The target is 4a-hydroxytetrahydrobiopterin dehydratase from Deinococcus. The site spans an exposed loop, neighboring strands and helices, and the end of the chain.

Target sequence: MTYDPRMGYDPDRKLSDGDVQARKPAGWWGDDGRLWREVTFDSYQAGVDFAVRVAALAEEQNHHPDIFIFYRRVRLNYFTHDAGGVTERDIQGAGAVNGLLGE

The starting binder is an antibody Fv: VH: QVQLVQSGAEVKKPGSSVKVSCKASGYTFTDDYINWVRQAPGQGLEYLGIIAPLYGPANYNEKFKGRVTITADKSTSTAYMELSSLRSEDTAVYYCARNRITARPGGFGLPVWGQGTMVTVSS VL: DVVMTQSPLSLPVTLGQPASISCRSSQSLKYGTGPDQLYWFQQRPGQSPRRLIYQASKRDSGVPDRFSGSGSGTDFTLKISRVEAEDVGVYYCMQGLYALYTFGQGTKLEIK

This is the structural model for those sequences.
């Protein structure tokens, strides 16, 4: 909502590494190739429940991370294959996941 | 109870470097992100960067470009912030603060802070 | 960078009266319909900062209920319903949207 479309905003364009480093969401790591986060949980079921919520969010946004479920640990990867790296959609997806964590 | 205990005050000359330590106790060090924040006398808070001791990456405020290095030693549950090429304007209290890796309400946004380390750079 | 702007920077208040501190961010602090990533801190004289509020409106454990946070998007407010002597200090807002946090300039609350 802070962007003016007349200033050339394109949510599907690959971001530079400088932009990614400045704008990657709290708790997320990576570079202009991909964003990633690992979260640990007090139980295996809590991790699975989180992954289900991430999947639902991804369907609403029509933009999906890779989701890896390990024992009491979930890893998420965001990137945009057609752009060859991280786009605004990856930033927004990763940021919305933080909301699901009650952070 | 989680505590962050920092090293003592330091007096440094311009052009030298300082390394401040932040020792975590009460819980597993690798369950935290460790953040660094500074505050010049009478001034506001300025964010320096963050490290994930579990997997090792750090993020830095670009303002300090090449002068700040944040590291962690898992065997001693201690994070370090080193600032090089010191100037008088680097005189400040340096704080460490934690975020939780484990998903908890309010675990992000710096819920726990160290006591601070005064670094004085005399000209 | 996300710029966080507080007002007022100096806030003299009579004991027992309300206080209100504004924080404005240069961009929205939420992703979609998710929670606002806005935090409030209190720093008493000579002490480390203490977090009071997370996600714009949620009080930390042990924070008196006279403190409340409100607002959404880019505009946020910290209110103290009745100022007590122990509330003297500097109050900071902070955005937690991006990995590199930024703080407001601080608001110094004083008893007049």
């Amino acid at each position: 909502m802070t962007y003016d479309p007349r200033m050339g905003y394109d949510p599907d364009r690959k971001l530079s590494d400088g932009d990614v480093q400045a704008r990657k969401p709290a708790g997320w790591w990576g570079d202009d190739g991909r964003l990633w986060r690992e979260v640990t949980f007090d139980s295996y079921q809590a991790g699975v429940d989180f992954a289900v919520r991430v999947a639902a969010l991804a369907e609403e946004q029509n933009h999906h991370p890779d989701i890896f479920i390990f024992y009491r640990r979930v890893r998420l990867n965001y990137f945009t294959h057609d752009a060859g790296g991280v786009t605004e959609r990856d930033i927004q997806g990763a940021g919305a996941v933080n909301g699901l964590l009650g952070e | 109870q989680v505590q962050l205990v920092q090293s003592g005050a330091e007096v440094k000359k311009p052009g030298s470097s300082v390394k401040v330590s932040c020792k975590a106790s009460g819980y597993t060090f690798t369950d935290d992100y460790i953040n660094w924040v500074r505050q010049a006398p009478g001034q506001g808070l300025e964010y320096l960067g963050i490290i994930a001791p579990l997997y090792g990456p750090a993020n830095y405020n670009e303002k300090f470009k090449g002068r700040v290095t944040i590291t962690a030693d898992k065997s001693t549950s201690t994070a370090y912030m080193e600032l090089s090429s010191l100037r008088s304007e680097d005189t400040a209290v340096y704080y460490c603060a934690r975020n939780r890796i484990t998903a908890r309400p309010g675990g992000f946004g710096l819920p726990v802070w160290g006591q601070g380390t005064m670094v004085t750079v005399s000209s | 960078d996300v710029v966080m702007t507080q007002s007022p920077l100096s806030l003299p208040v009579t004991l027992g009266q309300p206080a209100s501190i504004s924080c404005r961010s240069s961009q929205s602090l939420k992703y979609g319909t998710g929670p606002d990533q806005l935090y409030w801190f209190q720093q008493r004289p000579g002490q480390s900062p203490r977090r009071l509020i997370y996600q714009a409106s949620k009080r930390d454990s042990g924070v008196p209920d006279r403190f409340s946070g409100s607002g959404s998007g880019t505009d946020f407010t910290l209110k103290i319903s009745r100022v007590e002597a122990e509330d003297v200090g500097v109050y900071y807002c902070m955005q937690g949207l991006y990995a590199l946090y930024t703080f407001g300039q601080g608001t110094k609350l004083e008893i007049k």

All structures and outcomes here are computed rather than measured, so real binding may differ. Each round mutates the template, meaning the best design so far. Numbering runs sequentially along each chain. Binder residues are marked heavy-chain or light-chain, and unmarked residues belong to the target.

## Round 1: Two heavy-chain loops

Are heavy-chain A52Y and T102V together positive, negative or null for affinity? Positive, by prediction, and this variant becomes the template.

In CDR-H2, alanine touches only Trp29, while tyrosine also reaches Trp36. In CDR-H3, valine trades threonine's hydrogen bond to Thr40 for packing against it. Heavy-chain Tyr55 also gains a hydrogen bond to Arg75. Covering more nonpolar surface plausibly helps, though neither mutation can take sole credit.

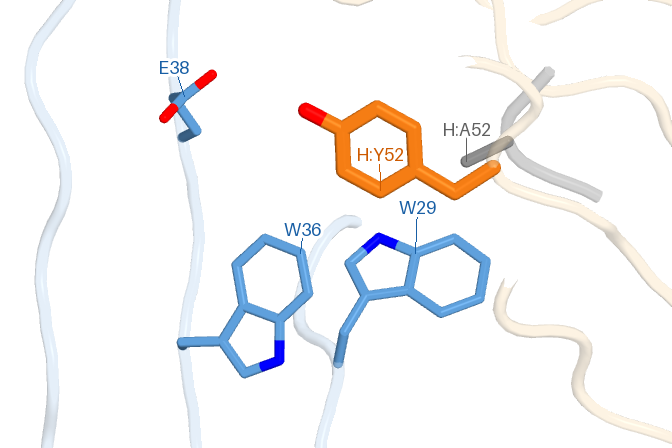
Heavy-chain A52Y beside Trp29, Trp36 and Glu38, with the old side chain gray, the new one orange and target residues blue. These views use one predicted model apiece and draw its polar contacts as dashes; a bond that most other predictions lack is treated as absent in the text.

## Round 2: Valine and threonine

How does binding shift, if at all, with heavy-chain Y52V and V102T? It is predicted to shift sharply downward.

Threonine restores hydrogen bonding to Thr40, but valine keeps only Trp29 of the two tryptophans. Hydrogen bonds from heavy-chain Tyr33 to Trp29 and heavy-chain Tyr55 to Arg75 disappear too. The gains around Thr40 apparently cannot cover these losses.

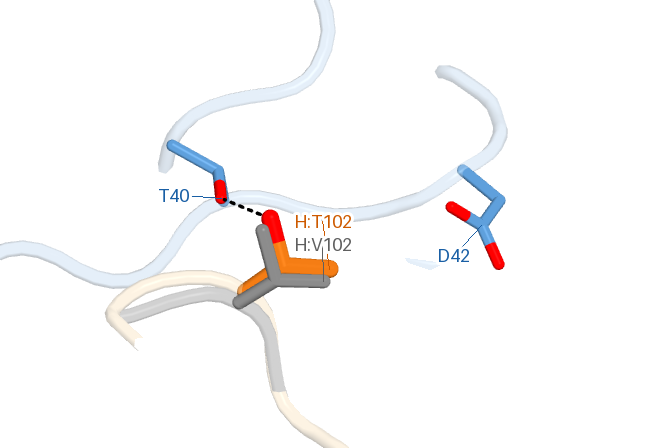
Heavy-chain V102T with Thr40 and Asp42.

## Round 3: Lysine in CDR-H2

Would heavy-chain Y55K strengthen the grip? No, modelled binding stays roughly where it is, and the template keeps its tyrosine.

Tyrosine rests against Trp36 and Glu38 and hydrogen-bonds to Glu38 and Arg75. Lysine still touches Trp36 and forms a salt bridge with Glu38, but brings its positive charge near Arg75. Attraction and repulsion may cancel.

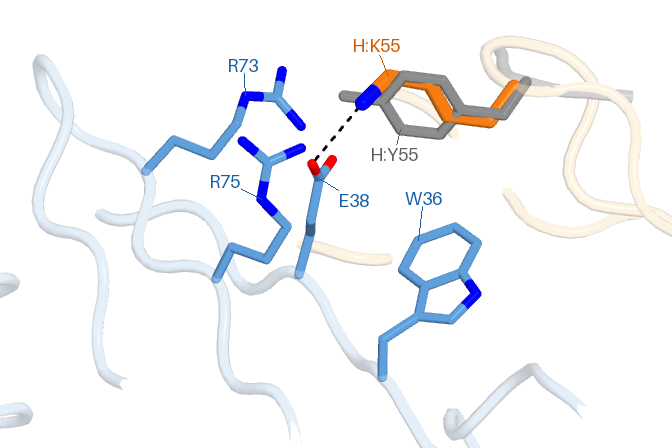
Heavy-chain Y55K among Trp36, Glu38, Arg73 and Arg75.

## Round 4: Glutamine by the tryptophans

What effect does heavy-chain Y52Q have on affinity? Predicted affinity decreases.

Glutamine holds Trp29 but lets go of Trp36, and heavy-chain Tyr33 loses its Gly27 contacts and its hydrogen bond to Trp29. This lone mutation suggests that the replaced ring both covers the tryptophans and supports its neighbor.

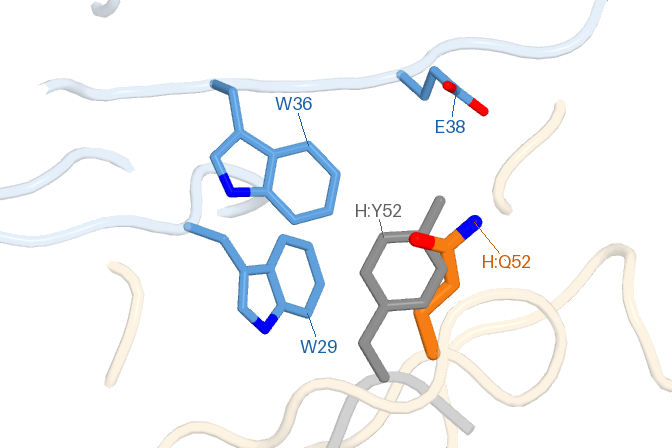
Heavy-chain Y52Q beside Trp29, Trp36 and Glu38.

## Round 5: The light-chain rim

How do light-chain G34S and Y101Q change binding? They are expected to erode it.

Serine, like glycine, only grazes Gly99, while glutamine gives up tyrosine's faint contact with Ala26. Heavy-chain Phe108 also parts from Arg37. The cost may be indirect, and it cannot be assigned to either mutation.

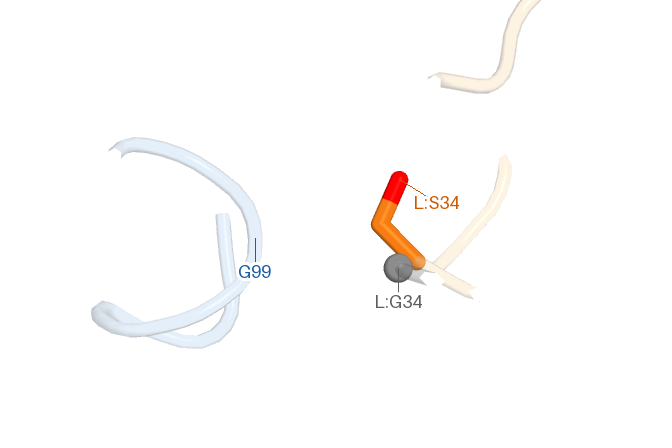
Light-chain G34S near Gly99.

## Round 6: A larger ring in CDR-H3

What is the expected outcome of heavy-chain F108W? Probably diminished binding.

Both rings lie against Ala26, Gly27 and Arg37, so the contacts do not explain the drop. Tryptophan's bulkier indole may simply fit less comfortably.

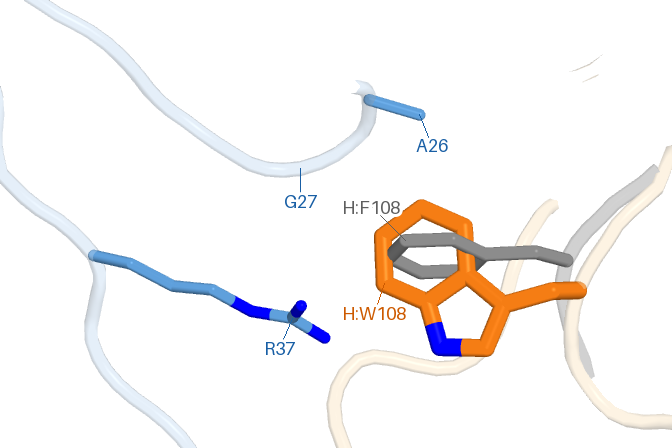
Heavy-chain F108W with Ala26, Gly27 and Arg37.

## Round 7: From valine to phenylalanine

Does heavy-chain V102F rate as positive, negative or null for affinity? Strongly negative, according to the prediction.

Valine sits against Thr40, whereas phenylalanine meets Gln92 in a shifted binding pose, and heavy-chain Tyr55 loses its hydrogen bond to Arg75. The ring seems too large for the original arrangement.

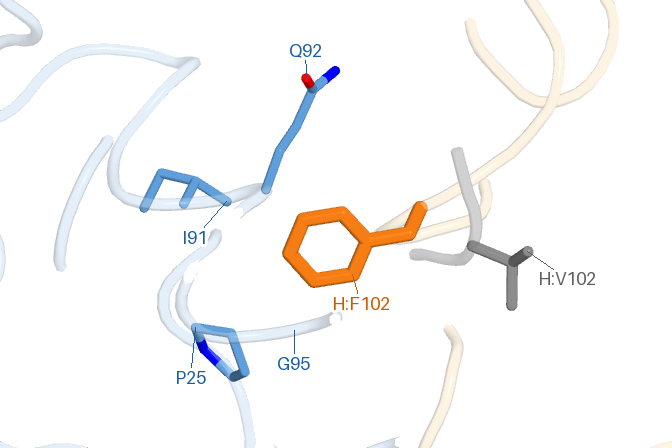
Heavy-chain V102F near Pro25, Ile91, Gln92 and Gly95, with the old binder laid onto the new pose.

## Round 8: Two light-chain aromatics

Which way, if any, does binding shift with light-chain G34Y and L100F? Computed binding shifts downward.

Glycine and leucine only skim Gly99 and Gln21, respectively. Tyrosine now presses on Asn98 and Gly99, and phenylalanine on Gln21 and Lys24. Meanwhile, heavy-chain Tyr33 and heavy-chain Tyr52 gain contacts with Glu38, and the former loses its hydrogen bonds to Gly27 and Trp29. Extra packing at the rim may come at the center's expense.

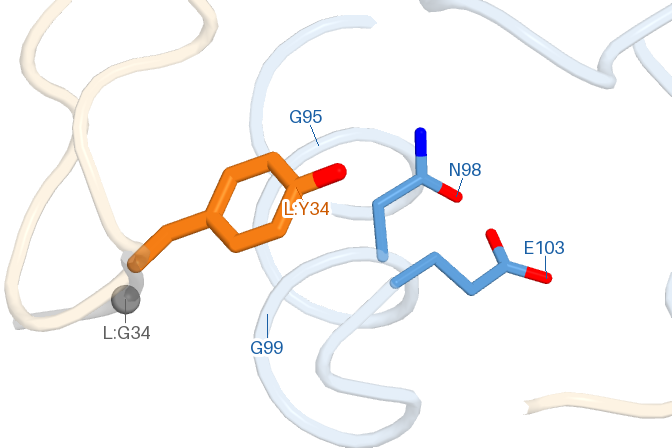
Light-chain G34Y with Gly95, Asn98, Gly99 and Glu103.

## Round 9: A charge on each chain

Would heavy-chain Y55R with light-chain A99D tighten the grip? No, the predicted grip is far weaker.

In the template, the tyrosine engages Trp36, Glu38 and Arg75, while the alanine nestles against Lys24 and shares a backbone hydrogen bond with it. The variant cannot be placed reliably on the target, so its contacts and each mutation's role are unknown.

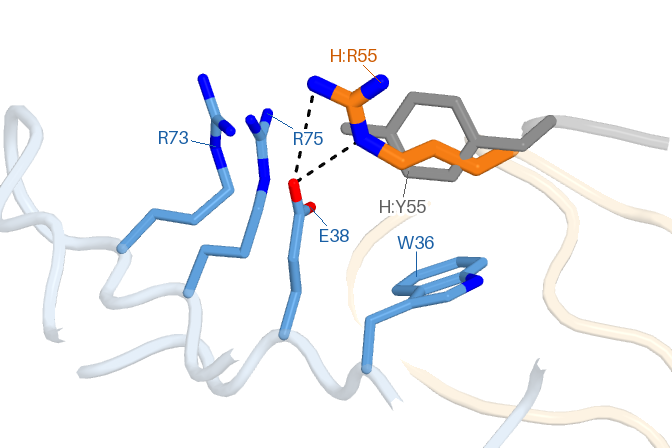
Heavy-chain Y55R with Trp36, Glu38, Arg73 and Arg75.

## Round 10: Smaller side chains

How do heavy-chain Y52N and V102A affect affinity? Modelled affinity decreases steeply.

Asparagine touches Trp29 but misses Trp36, and alanine hardly reaches valine's partner, Thr40. Heavy-chain Tyr33 also leaves Gly27, and heavy-chain Ile50 leaves Trp29. Shrinking both side chains probably leaves the interface underfilled.

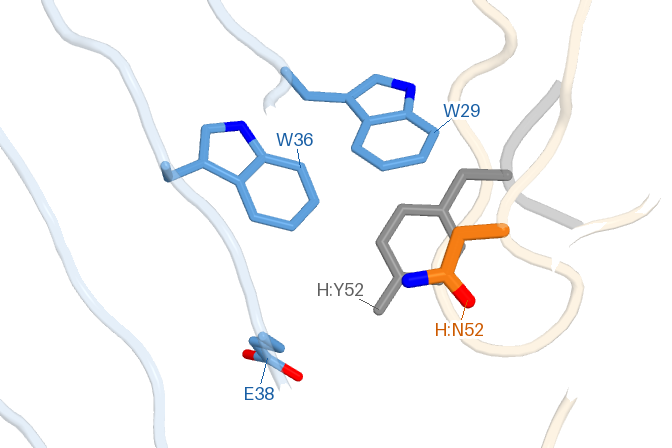
Heavy-chain Y52N beside Trp29, Trp36 and Glu38.

## Round 11: CDR-L1 and CDR-L3

What do light-chain Y31Q and L100V do to binding? They leave predicted binding about as it is, and neither is kept.

Glutamine retains tyrosine's contact with Gly95 and exchanges Pro25 for Asn98. Valine drops leucine's slight touch on Gln21, and heavy-chain Tyr52 gains a hydrogen bond to Glu38. These small trades appear to balance.

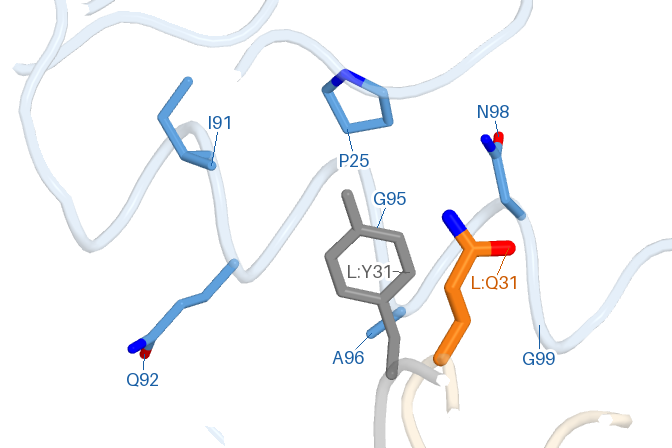
Light-chain Y31Q with nearby residues including Pro25, Gln92, Gly95 and Asn98.

## Round 12: Glutamate in CDR-H1

What outcome is expected from heavy-chain Y33E? Probably much diminished binding.

Glutamate preserves tyrosine's packing and hydrogen bonding with Trp29 but loses both with Gly27, and heavy-chain Val102 comes away from Thr40. A flexible, charged side chain seems a poor substitute for a ring spanning this loop.

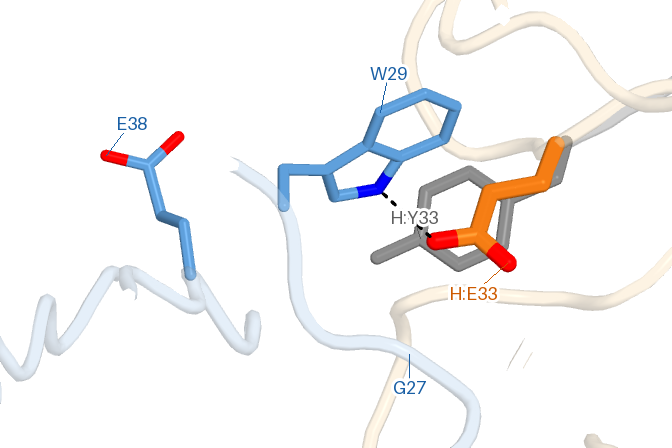
Heavy-chain Y33E with Gly27, Trp29 and Glu38.

## Round 13: From valine to tryptophan

Is heavy-chain V102W positive, negative or null for affinity? The computed effect is strongly negative.

Valine fits against Thr40, but the tryptophan variant yields no trustworthy pose from which to read contacts. Together with the phenylalanine result, this suggests a size limit.

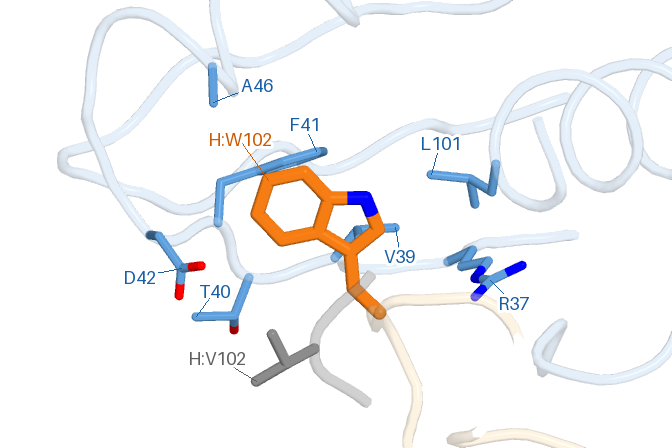
Heavy-chain V102W laid onto the earlier design's pose, near residues including Val39, Thr40, Phe41 and Leu101.

## Round 14: Both CDR3 loops

Does binding shift with heavy-chain A103S and light-chain Y101E? Yes, the prediction shifts far downward.

Serine keeps alanine's backbone hydrogen bond with Thr40 and adds contact with Phe41. Glutamate loses tyrosine's glancing contact with Ala26, and light-chain Ala99 stops packing against Lys24. Both variants that replace light-chain Tyr101 fare worse, hinting at a supporting role, though neither isolates it.

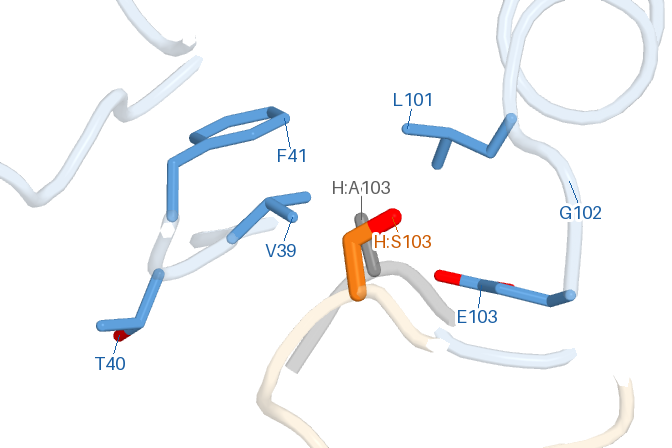
Heavy-chain A103S with nearby residues including Val39, Thr40, Phe41 and Leu101.

## Round 15: From tyrosine to phenylalanine

Would heavy-chain Y55F strengthen the binder's hold? No, it weakens the modelled grip.

The ring still lies against Trp36 and Glu38, but without the hydroxyl it cannot hydrogen-bond to Glu38 or Arg75. A new bond from heavy-chain Tyr52 to Glu38 does not make up the difference. Since lysine is tolerated here, a polar link to Glu38 may matter more than the ring.

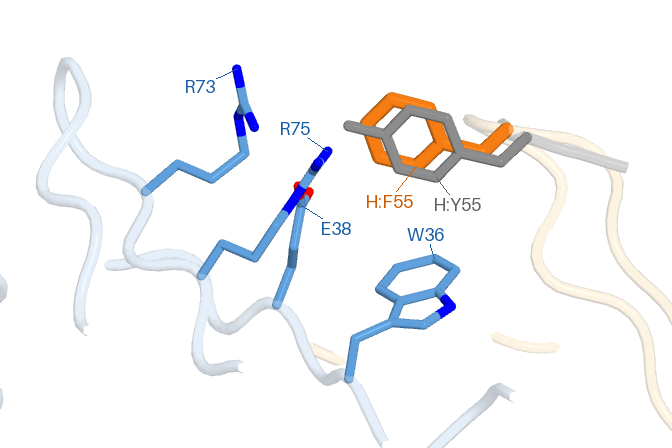
Heavy-chain Y55F among Trp36, Glu38, Arg73 and Arg75.

## Round 16: Threonine in CDR-H2

What is the effect of heavy-chain A58T on affinity? Predicted affinity increases, and the mutation joins the template.

Alanine and threonine both merely brush Trp29, so local contacts do not explain the gain. Over in CDR-H3, heavy-chain Gly106 forms a new backbone hydrogen bond with Glu103, which may reflect an indirect adjustment.

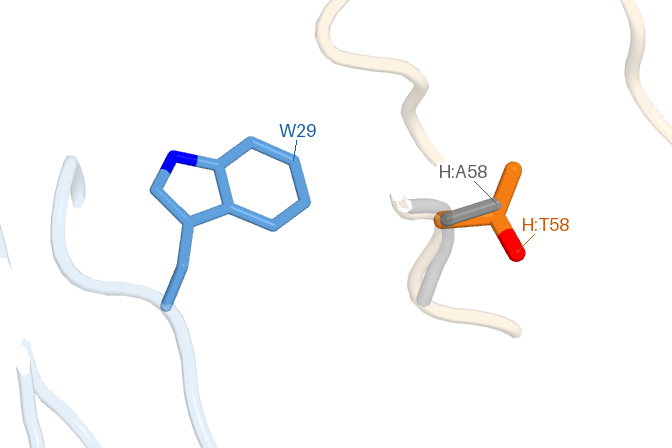
Heavy-chain A58T near Trp29.

## What this target wants

The best design carries heavy-chain A52Y, A58T and T102V, and is predicted to bind far better than the start.

Its sequence: VH: QVQLVQSGAEVKKPGSSVKVSCKASGYTFTDDYINWVRQAPGQGLEYLGIIYPLYGPTNYNEKFKGRVTITADKSTSTAYMELSSLRSEDTAVYYCARNRIVARPGGFGLPVWGQGTMVTVSS VL: DVVMTQSPLSLPVTLGQPASISCRSSQSLKYGTGPDQLYWFQQRPGQSPRRLIYQASKRDSGVPDRFSGSGSGTDFTLKISRVEAEDVGVYYCMQGLYALYTFGQGTKLEIK

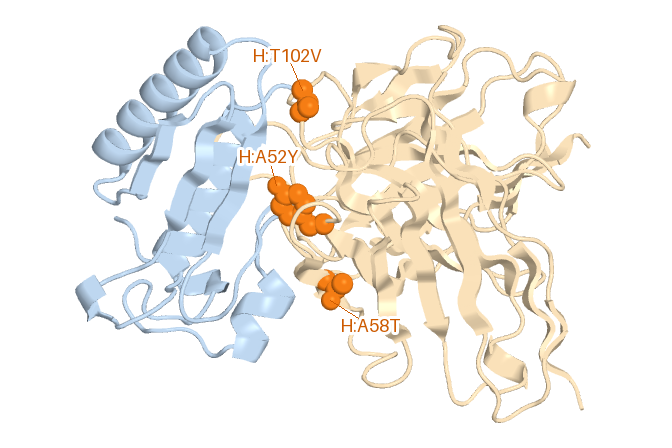
The final complex, with the target pale blue, the binder pale orange and side chains that differ from the start as orange spheres.

The predictions favor aromatic cover for the target's loop and tryptophans: heavy-chain Tyr33 across Gly27 and Trp29, heavy-chain Tyr52 across Trp29 and Trp36, and heavy-chain Phe108 against Ala26, Gly27 and Arg37. Heavy-chain position 55 suits a polar tip that reaches Glu38, either tyrosine or lysine. Compact valine serves at heavy-chain position 102, and threonine is preferred to alanine at heavy-chain position 58.

Around these, backbone hydrogen bonds join heavy-chain Ala103 to Thr40, heavy-chain Gly106 to Glu103, light-chain Leu97 to Ala26 and light-chain Ala99 to Lys24. Heavy-chain Arg104 adds a salt bridge with Asp42.

On the heavy chain, the predictions disfavor large rings at position 102, tryptophan at 108, glutamate at 33, phenylalanine at 55 and smaller, nonaromatic residues at 52. None of the variants with light-chain mutations improves predicted binding, even with added packing, so the favored designs keep the central contacts intact before reaching for more surface.